# Minibinder variants against a Streptosporangiales helix-turn-helix protein

The target was a helix-turn-helix protein from Streptosporangiales.

Target sequence: MKSITLDDLGSLPPFIDLMTAAGILGIGRTKAYDLARKGRFPCHVVIIGASYKVSLKELLKLMSPPEGA

Starting binder sequence: MSDEELAERIEAYLAFAAYILENGGKRAKILLRIIKVALRVAKKRLRRLKREPKSKRVRRFIRIFKNAIRRLKRARRDLKRFIAS

Predicted complex (target, then binder):
């Protein structure tokens, strides 16, 4: 069986809820909402419906060094 | 990676560093490693830009990466102190 690639993560939604993103980054619950409201969350946050969402792609990039090192 | 993408990623790293330095955080060591790489990459990109003919675009990115390098150096120092504390 071939190994699963990062593209296999495509089953995850392209946007995840703010609290899931915060948990991955180690940001506390109350602080996550405060940062998002003030536009200071480390990843771009969008409003979809009534909730804050974070791009999974942007989150993964934040946790990785830049290409071309 | 384009100049635009690199600049955007550096801004995100710096925003995360600001959070950790203000509030504490579990990811300080990982982010410090990432910032060290980002600093090396930004310096390399700045050297390449300085060798190019000076267009409006080139001058803009030279300014962006000079500023980014200064901020990355500060974040690196502060994160090292935070981790050591």
């Amino acid at each position: 069986m071939k190994s699963i690639t990062l593209d296999d993560l495509g089953s995850l939604p392209p946007f995840i809820d703010l609290m899931t993103a915060a948990g991955i980054l180690g940001i506390g619950r109350t602080k996550a909402y405060d940062l998002a409201r003030k536009g200071r969350f480390p990843c771009h946050v969008v409003i979809i419906g009534a909730s804050y969402k974070v791009s999974l792609k942007e989150l993964l990039k934040l946790m990785s060094p830049p290409e071309g090192a | 990676m384009s100049d635009e993408e690199l600049a955007e990623r550096i801004e995100a790293y710096l925003a995360f560093a600001a959070y950790i330095l203000e509030n504490g955080g579990k990811r300080a060591k990982i982010l410090l490693r990432i910032i060290k790489v980002a600093l090396r990459v930004a310096k390399k990109r700045l050297r390449r830009l300085k060798r190019e003919p000076k267009s409006k675009r080139v001058r803009r990115f030279i300014r962006i990466f000079k500023n980014a390098i200064r901020r990355l150096k500060r974040a690196r120092r502060d994160l090292k102190r935070f981790i050591a504390s």

All structures and binding effects described here were computed, and none was measured in an experiment.

## Design 1: K26→P

K26→P, in the loop after the binder's first helix, gave higher predicted affinity than the starting design. The lysine had no lasting contact with the target, whereas proline rested against target G26. Glycine leaves its backbone accessible to a compact ring, and proline may also have stiffened the binder's loop. This design became the reference, the basis for further mutation and comparison.

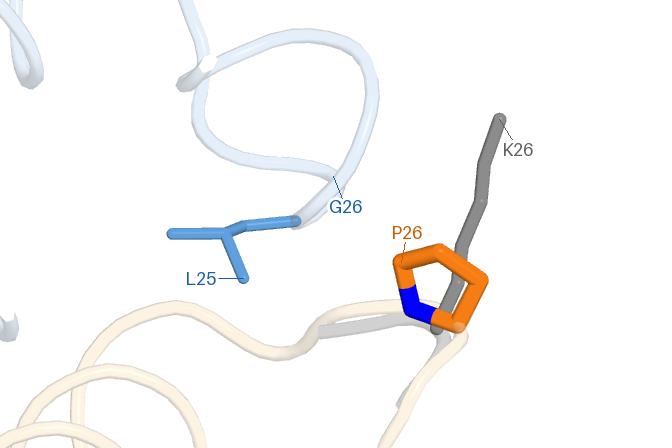
K26→P beside target L25 and G26, with the old side chain gray, the new one orange and target residues blue. These views use one predicted model apiece and draw its polar contacts as dashes; a bond that most other predictions lack is treated as absent in the text.

## Design 2: V37→M

V37→M, in helix 2, was expected to enhance affinity. Valine had touched target P65 and P66, while methionine lay against P65 alone. The longer, flexible side chain perhaps fitted that one ring more closely. The mutation was carried forward.

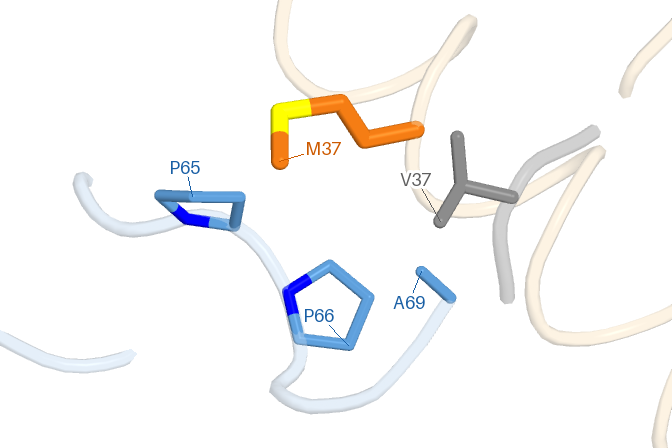
V37→M with target P65, P66 and A69.

## Design 3: R40→E

R40→E, in binder helix 2, brought a large predicted loss and was discarded. The arginine had made no persistent target contact, yet with glutamate the binder could not be placed reliably. The contacts did not explain this, although reversing a charge may have disturbed the binder's own electrostatics.

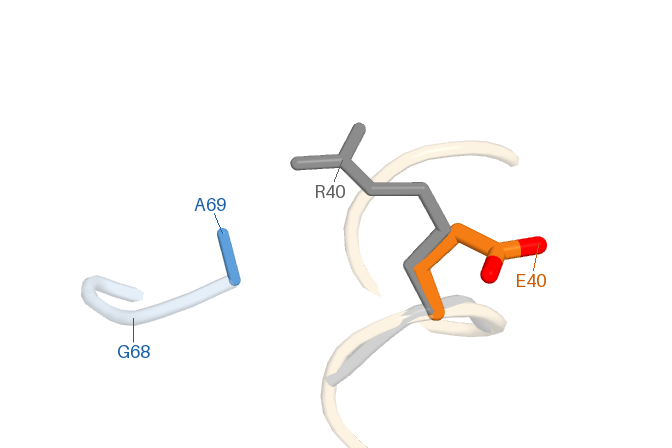
R40→E, overlaid on the earlier design's pose, near target G68 and A69.

## Design 4: A15→T

With A15→T in helix 1, the design was expected to be a stronger binder. Alanine had only grazed target P42, and threonine packed against it, probably because its branched side chain filled a small gap. The new reference carried T15 along with P26 and M37.

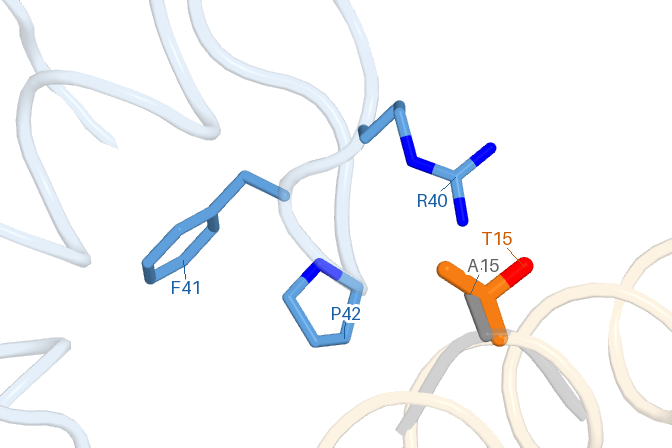
A15→T with target R40, F41 and P42.

## Design 5: F16→M

Predicted affinity was much lower with F16→M in helix 1. Phenylalanine had nestled among target L25, I27, P42 and L62, and the methionine variant had no dependable binding mode. Methionine is also hydrophobic, so this patch seemed to need the breadth and rigidity of a ring. F16 stayed.

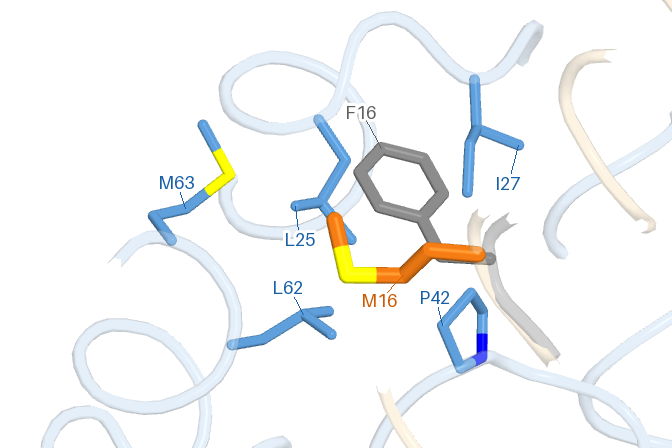
F16→M, superimposed on the earlier design's pose, among target L25, I27, P42, L62 and M63.

## Design 6: Y19→F

Y19→F, in helix 1, was expected to reduce affinity sharply. Tyrosine had lain against target I27, K31 and L35, and without its hydroxyl the binder's placement became uncertain. Since the ring remained, packing alone did not account for the result, which suggested a role for the polar tip. The reference kept Y19.

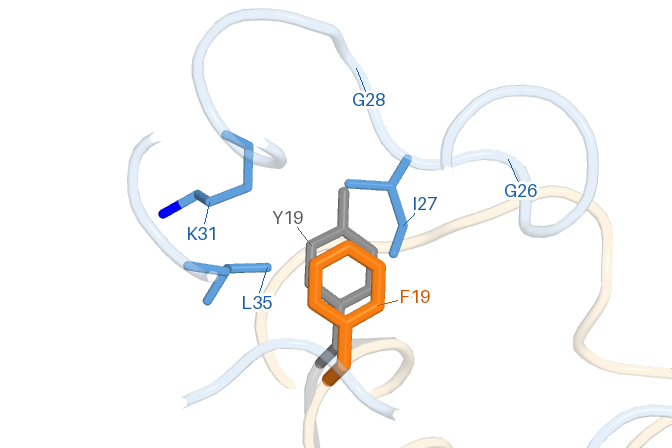
Y19→F with target G26, I27, G28, K31 and L35.

## Design 7: R9→W

A large predicted loss followed R9→W in helix 1. Arginine had hydrogen-bonded to the backbone of target K61, S64 and P65 while leaning on K61. With tryptophan, no convincing complex emerged. Its bulky ring has a single donor and probably could not replace a guanidinium group able to reach several backbone carbonyls. R9 was retained.

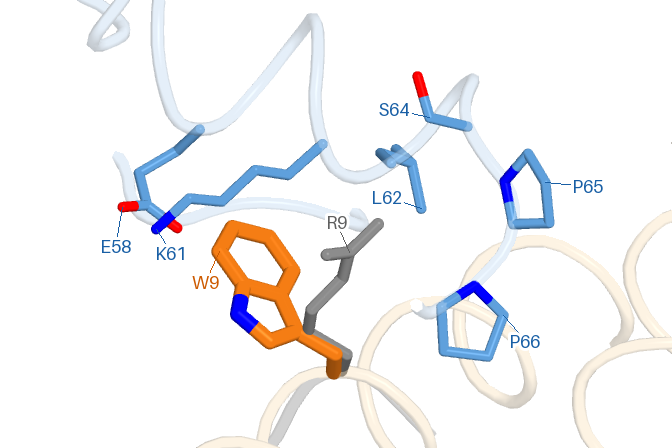
R9→W, laid onto the earlier design's pose, with target E58, K61, L62, S64, P65 and P66.

## Design 8: I34→L

I34→L, in helix 2, was expected to make a weaker binder and was not kept. Both isomers contacted target M63, S64 and P65. Elsewhere, binder M1 gained a backbone hydrogen bond to target E67, but binder L6 and A38 lost their packing against target P66. Moving the side chain's branch point may have shifted how this target loop was seated.

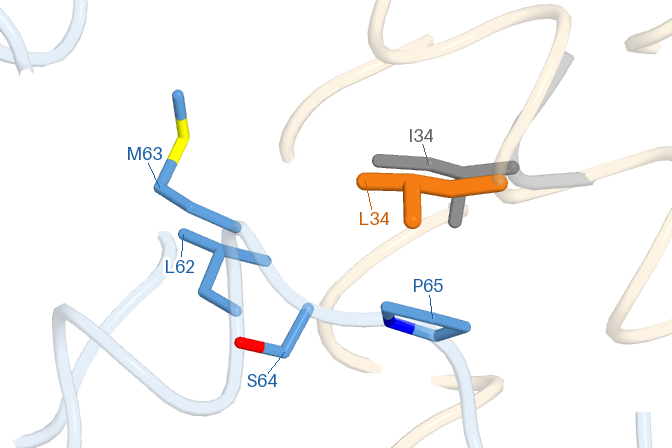
I34→L with target L62, M63, S64 and P65.

## Design 9: I30→R

I30→R, in helix 2, produced a predicted gain. Isoleucine had not engaged the target consistently, whereas arginine lay along target M63 and hydrogen-bonded to its backbone. A long aliphatic stem tipped with donors plausibly suited this spot, since carbonyls at the end of a helix often lack partners. R30 joined the reference.

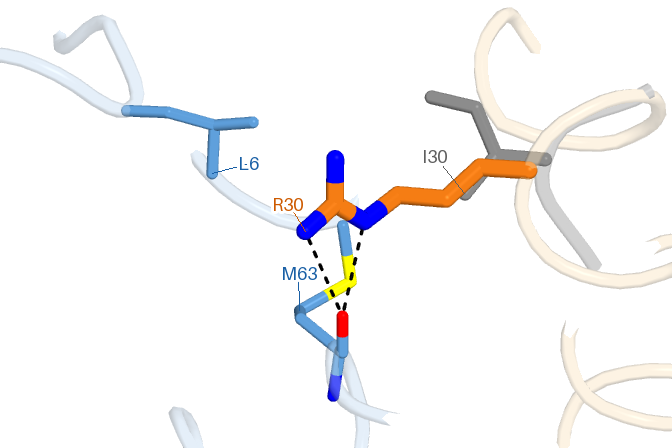
I30→R with target L6 and M63.

## Design 10: M1→Y

M1→Y, at the binder's N-terminus, left predicted affinity far lower. Methionine had touched target P66 and E67, while tyrosine packed only against P66 and bonded to its backbone. Meanwhile, binder E5 lost its salt bridge to target K61, and binder L6 and V41 lost contact with target P66 and G68, respectively. The new hydrogen bond apparently did not offset these losses, and M1 stayed.

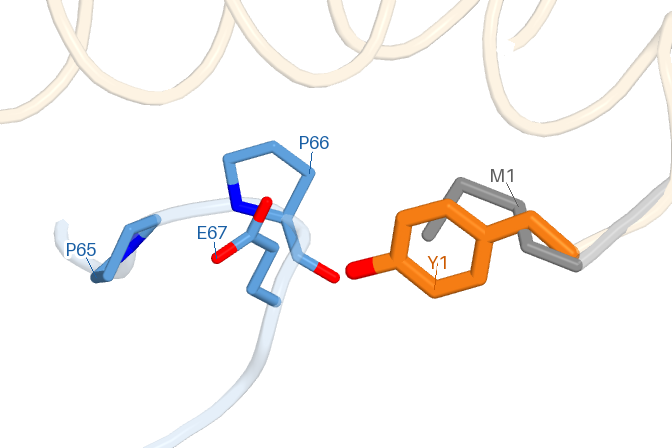
M1→Y with target P65, P66 and E67.

## Design 11: Y19→H

Y19→H was expected to reduce affinity and was set aside. In the current reference, this helix 1 tyrosine contacted target I27, K31 and L35 and also hydrogen-bonded to the backbone of target G28. The smaller histidine kept only I27 and K31. Taken with the phenylalanine result, this suggested that the site favored a ring with both a polar group and tyrosine's reach.

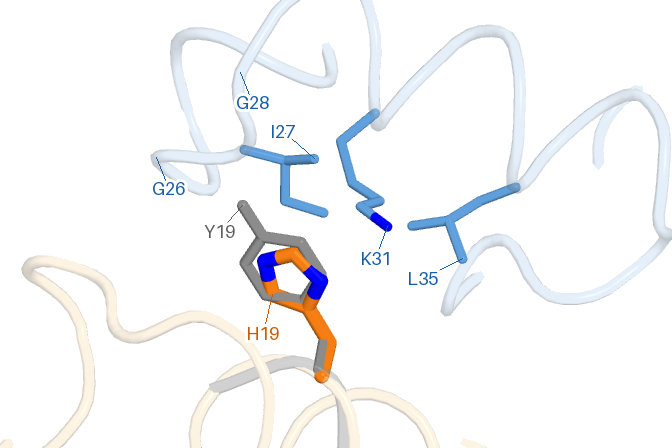
Y19→H with target G26, I27, G28, K31 and L35.

## Design 12: A38→L

With A38→L in helix 2, the design was expected to be a much weaker binder. Alanine had sat against target P66, and the leucine variant could not be positioned with confidence. There was probably room for a methyl group and little more. The reference kept A38.

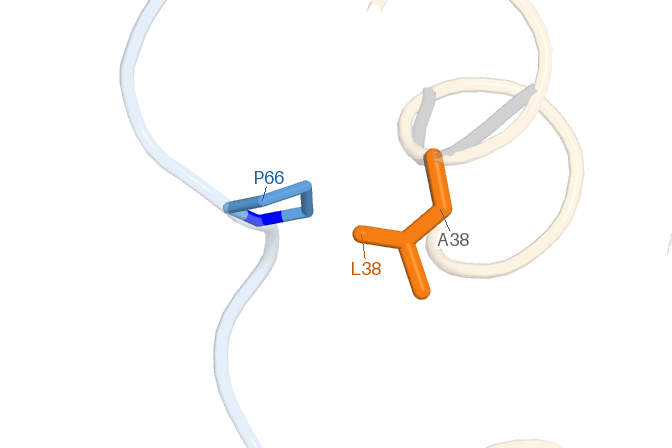
A38→L, overlaid on the earlier design's pose, beside target P66.

## Design 13: Y13→M

Y13→M, in helix 1, caused a large predicted loss and was dropped. Tyrosine had spanned target L62 and P66 and hydrogen-bonded to the backbone of target S64, but methionine retained only P66. Binder R9 gained contact with target P66 but lost its bond to P65, and binder L6 and V41 parted from target P66 and G68, respectively. The ring and hydroxyl may have held this loop in place for their neighbors.

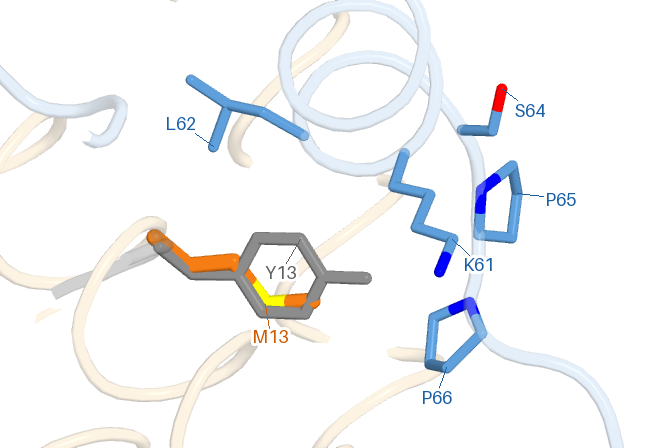
Y13→M with target K61, L62, S64, P65 and P66.

## Design 14: A12→P

Predicted affinity was lower with A12→P in helix 1. Both residues merely brushed target P42 and L62. The losses lay elsewhere, in the salt bridge from binder E5 to target K61 and the contacts of binder M1 and V41 with target E67 and A69, respectively. Proline lacks the amide hydrogen that a helix uses and may have distorted helix 1. A12 remained.

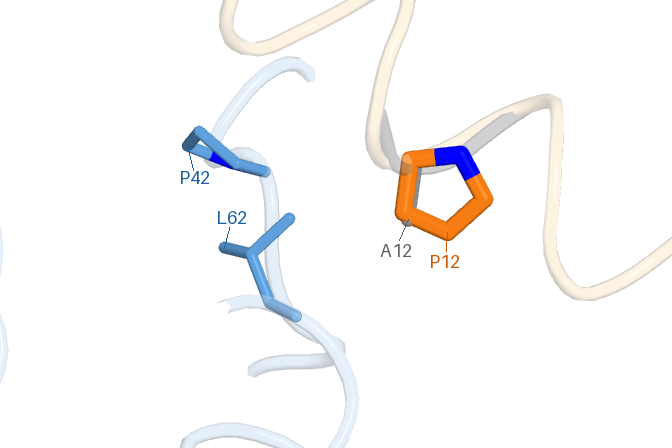
A12→P with target P42 and L62.

## Design 15: E22→Q

E22→Q, late in helix 1, was expected to reduce affinity greatly. Glutamate had made only glancing contact with target R40. Glutamine had no regular partner, and binder V41 lost contact with target G68. These small changes did not explain so large an effect, though attraction between glutamate and arginine could have mattered without close contact. E22 was kept.

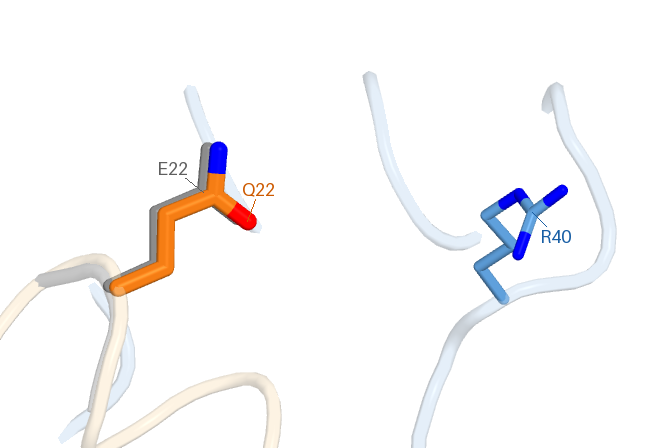
E22→Q beside target R40.

## Design 16: V41→N

V41→N, in helix 2, gave much lower predicted affinity. Valine had packed against target P66, G68 and A69, whereas asparagine only skimmed P66 and G68. A polar amide was probably a poor match for these nonpolar residues, and it also favors helices only weakly. The reference was unchanged.

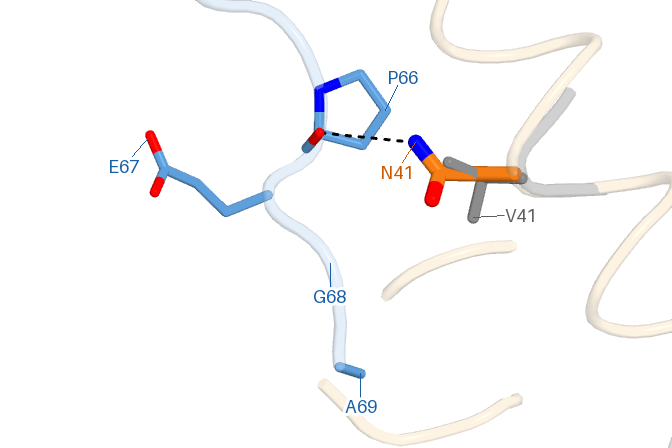
V41→N with target P66, E67, G68 and A69.

## Design 17: K44→F

K44→F, in helix 2, left predicted affinity about the same. Lysine had no stable target contact. Phenylalanine reached target A69, but binder V41 lost its packing with target G68 and A69, so the changes may have cancelled out. The mutation was not adopted.

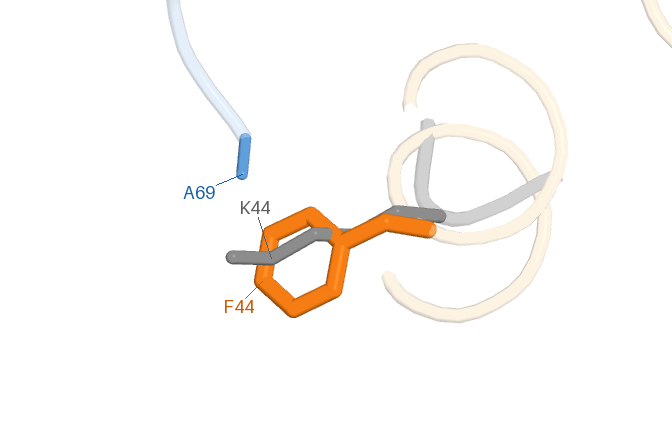
K44→F beside target A69.

## Design 18: K44→R

With K44→R, the design was expected to bind about as well as the reference. Lysine had not engaged the target, and arginine just grazed target G68 and A69. Keeping the charge while adding so little contact was consistent with a neutral result. K44 stayed.

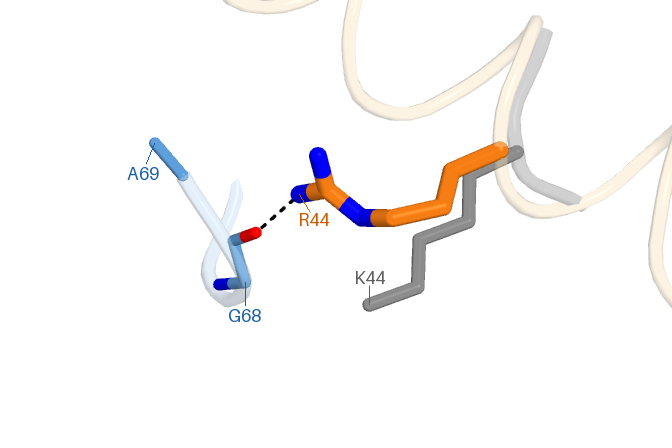
K44→R with target G68 and A69.

## The final design: A15→T + K26→P + I30→R + V37→M

Design 9 was the best overall. Its interface was modelled with confidence, and its predicted affinity was far higher than that of the starting design.

Final binder sequence: MSDEELAERIEAYLTFAAYILENGGPRAKRLLRIIKMALRVAKKRLRRLKREPKSKRVRRFIRIFKNAIRRLKRARRDLKRFIAS

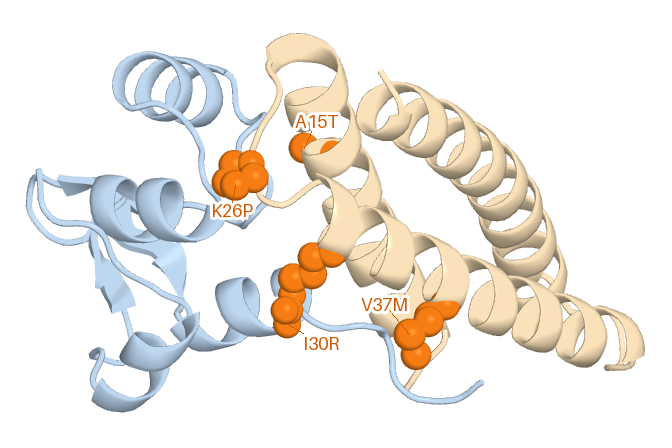
The final complex, with the target pale blue, the binder pale orange and the side chains from A15→T + K26→P + I30→R + V37→M as orange spheres.

## What this target wanted from a binder

The predictions favored aromatic side chains along binder helix 1. F16 covered the hydrophobic patch of target L25, I27, P42 and L62, while binder Y13 and Y19 combined ring packing with hydrogen bonds to the target backbone. Nearby, the binder's compact T15 and P26 suited target P42 and G26.

Along target K61 to A69, the predictions favored arginines at binder positions 9 and 30 to bond to the backbone. They also favored closely fitted nonpolar side chains on the binder: methionine at 1 and 37, isoleucine at 34, a small alanine at 38 and valine at 41. Position 44 tolerated both replacements tried.

Changes to avoid in the binder, on these predictions, included removing a ring at 13 or 16, losing the hydroxyl at 19, and putting a bulky aromatic at 1 or 9. Extra bulk at 38, an amide at 41 and proline within helix 1 were also disfavored. Finally, the predictions favored keeping the charged binder residues E22 and R40, even though they made little or no direct contact with the target.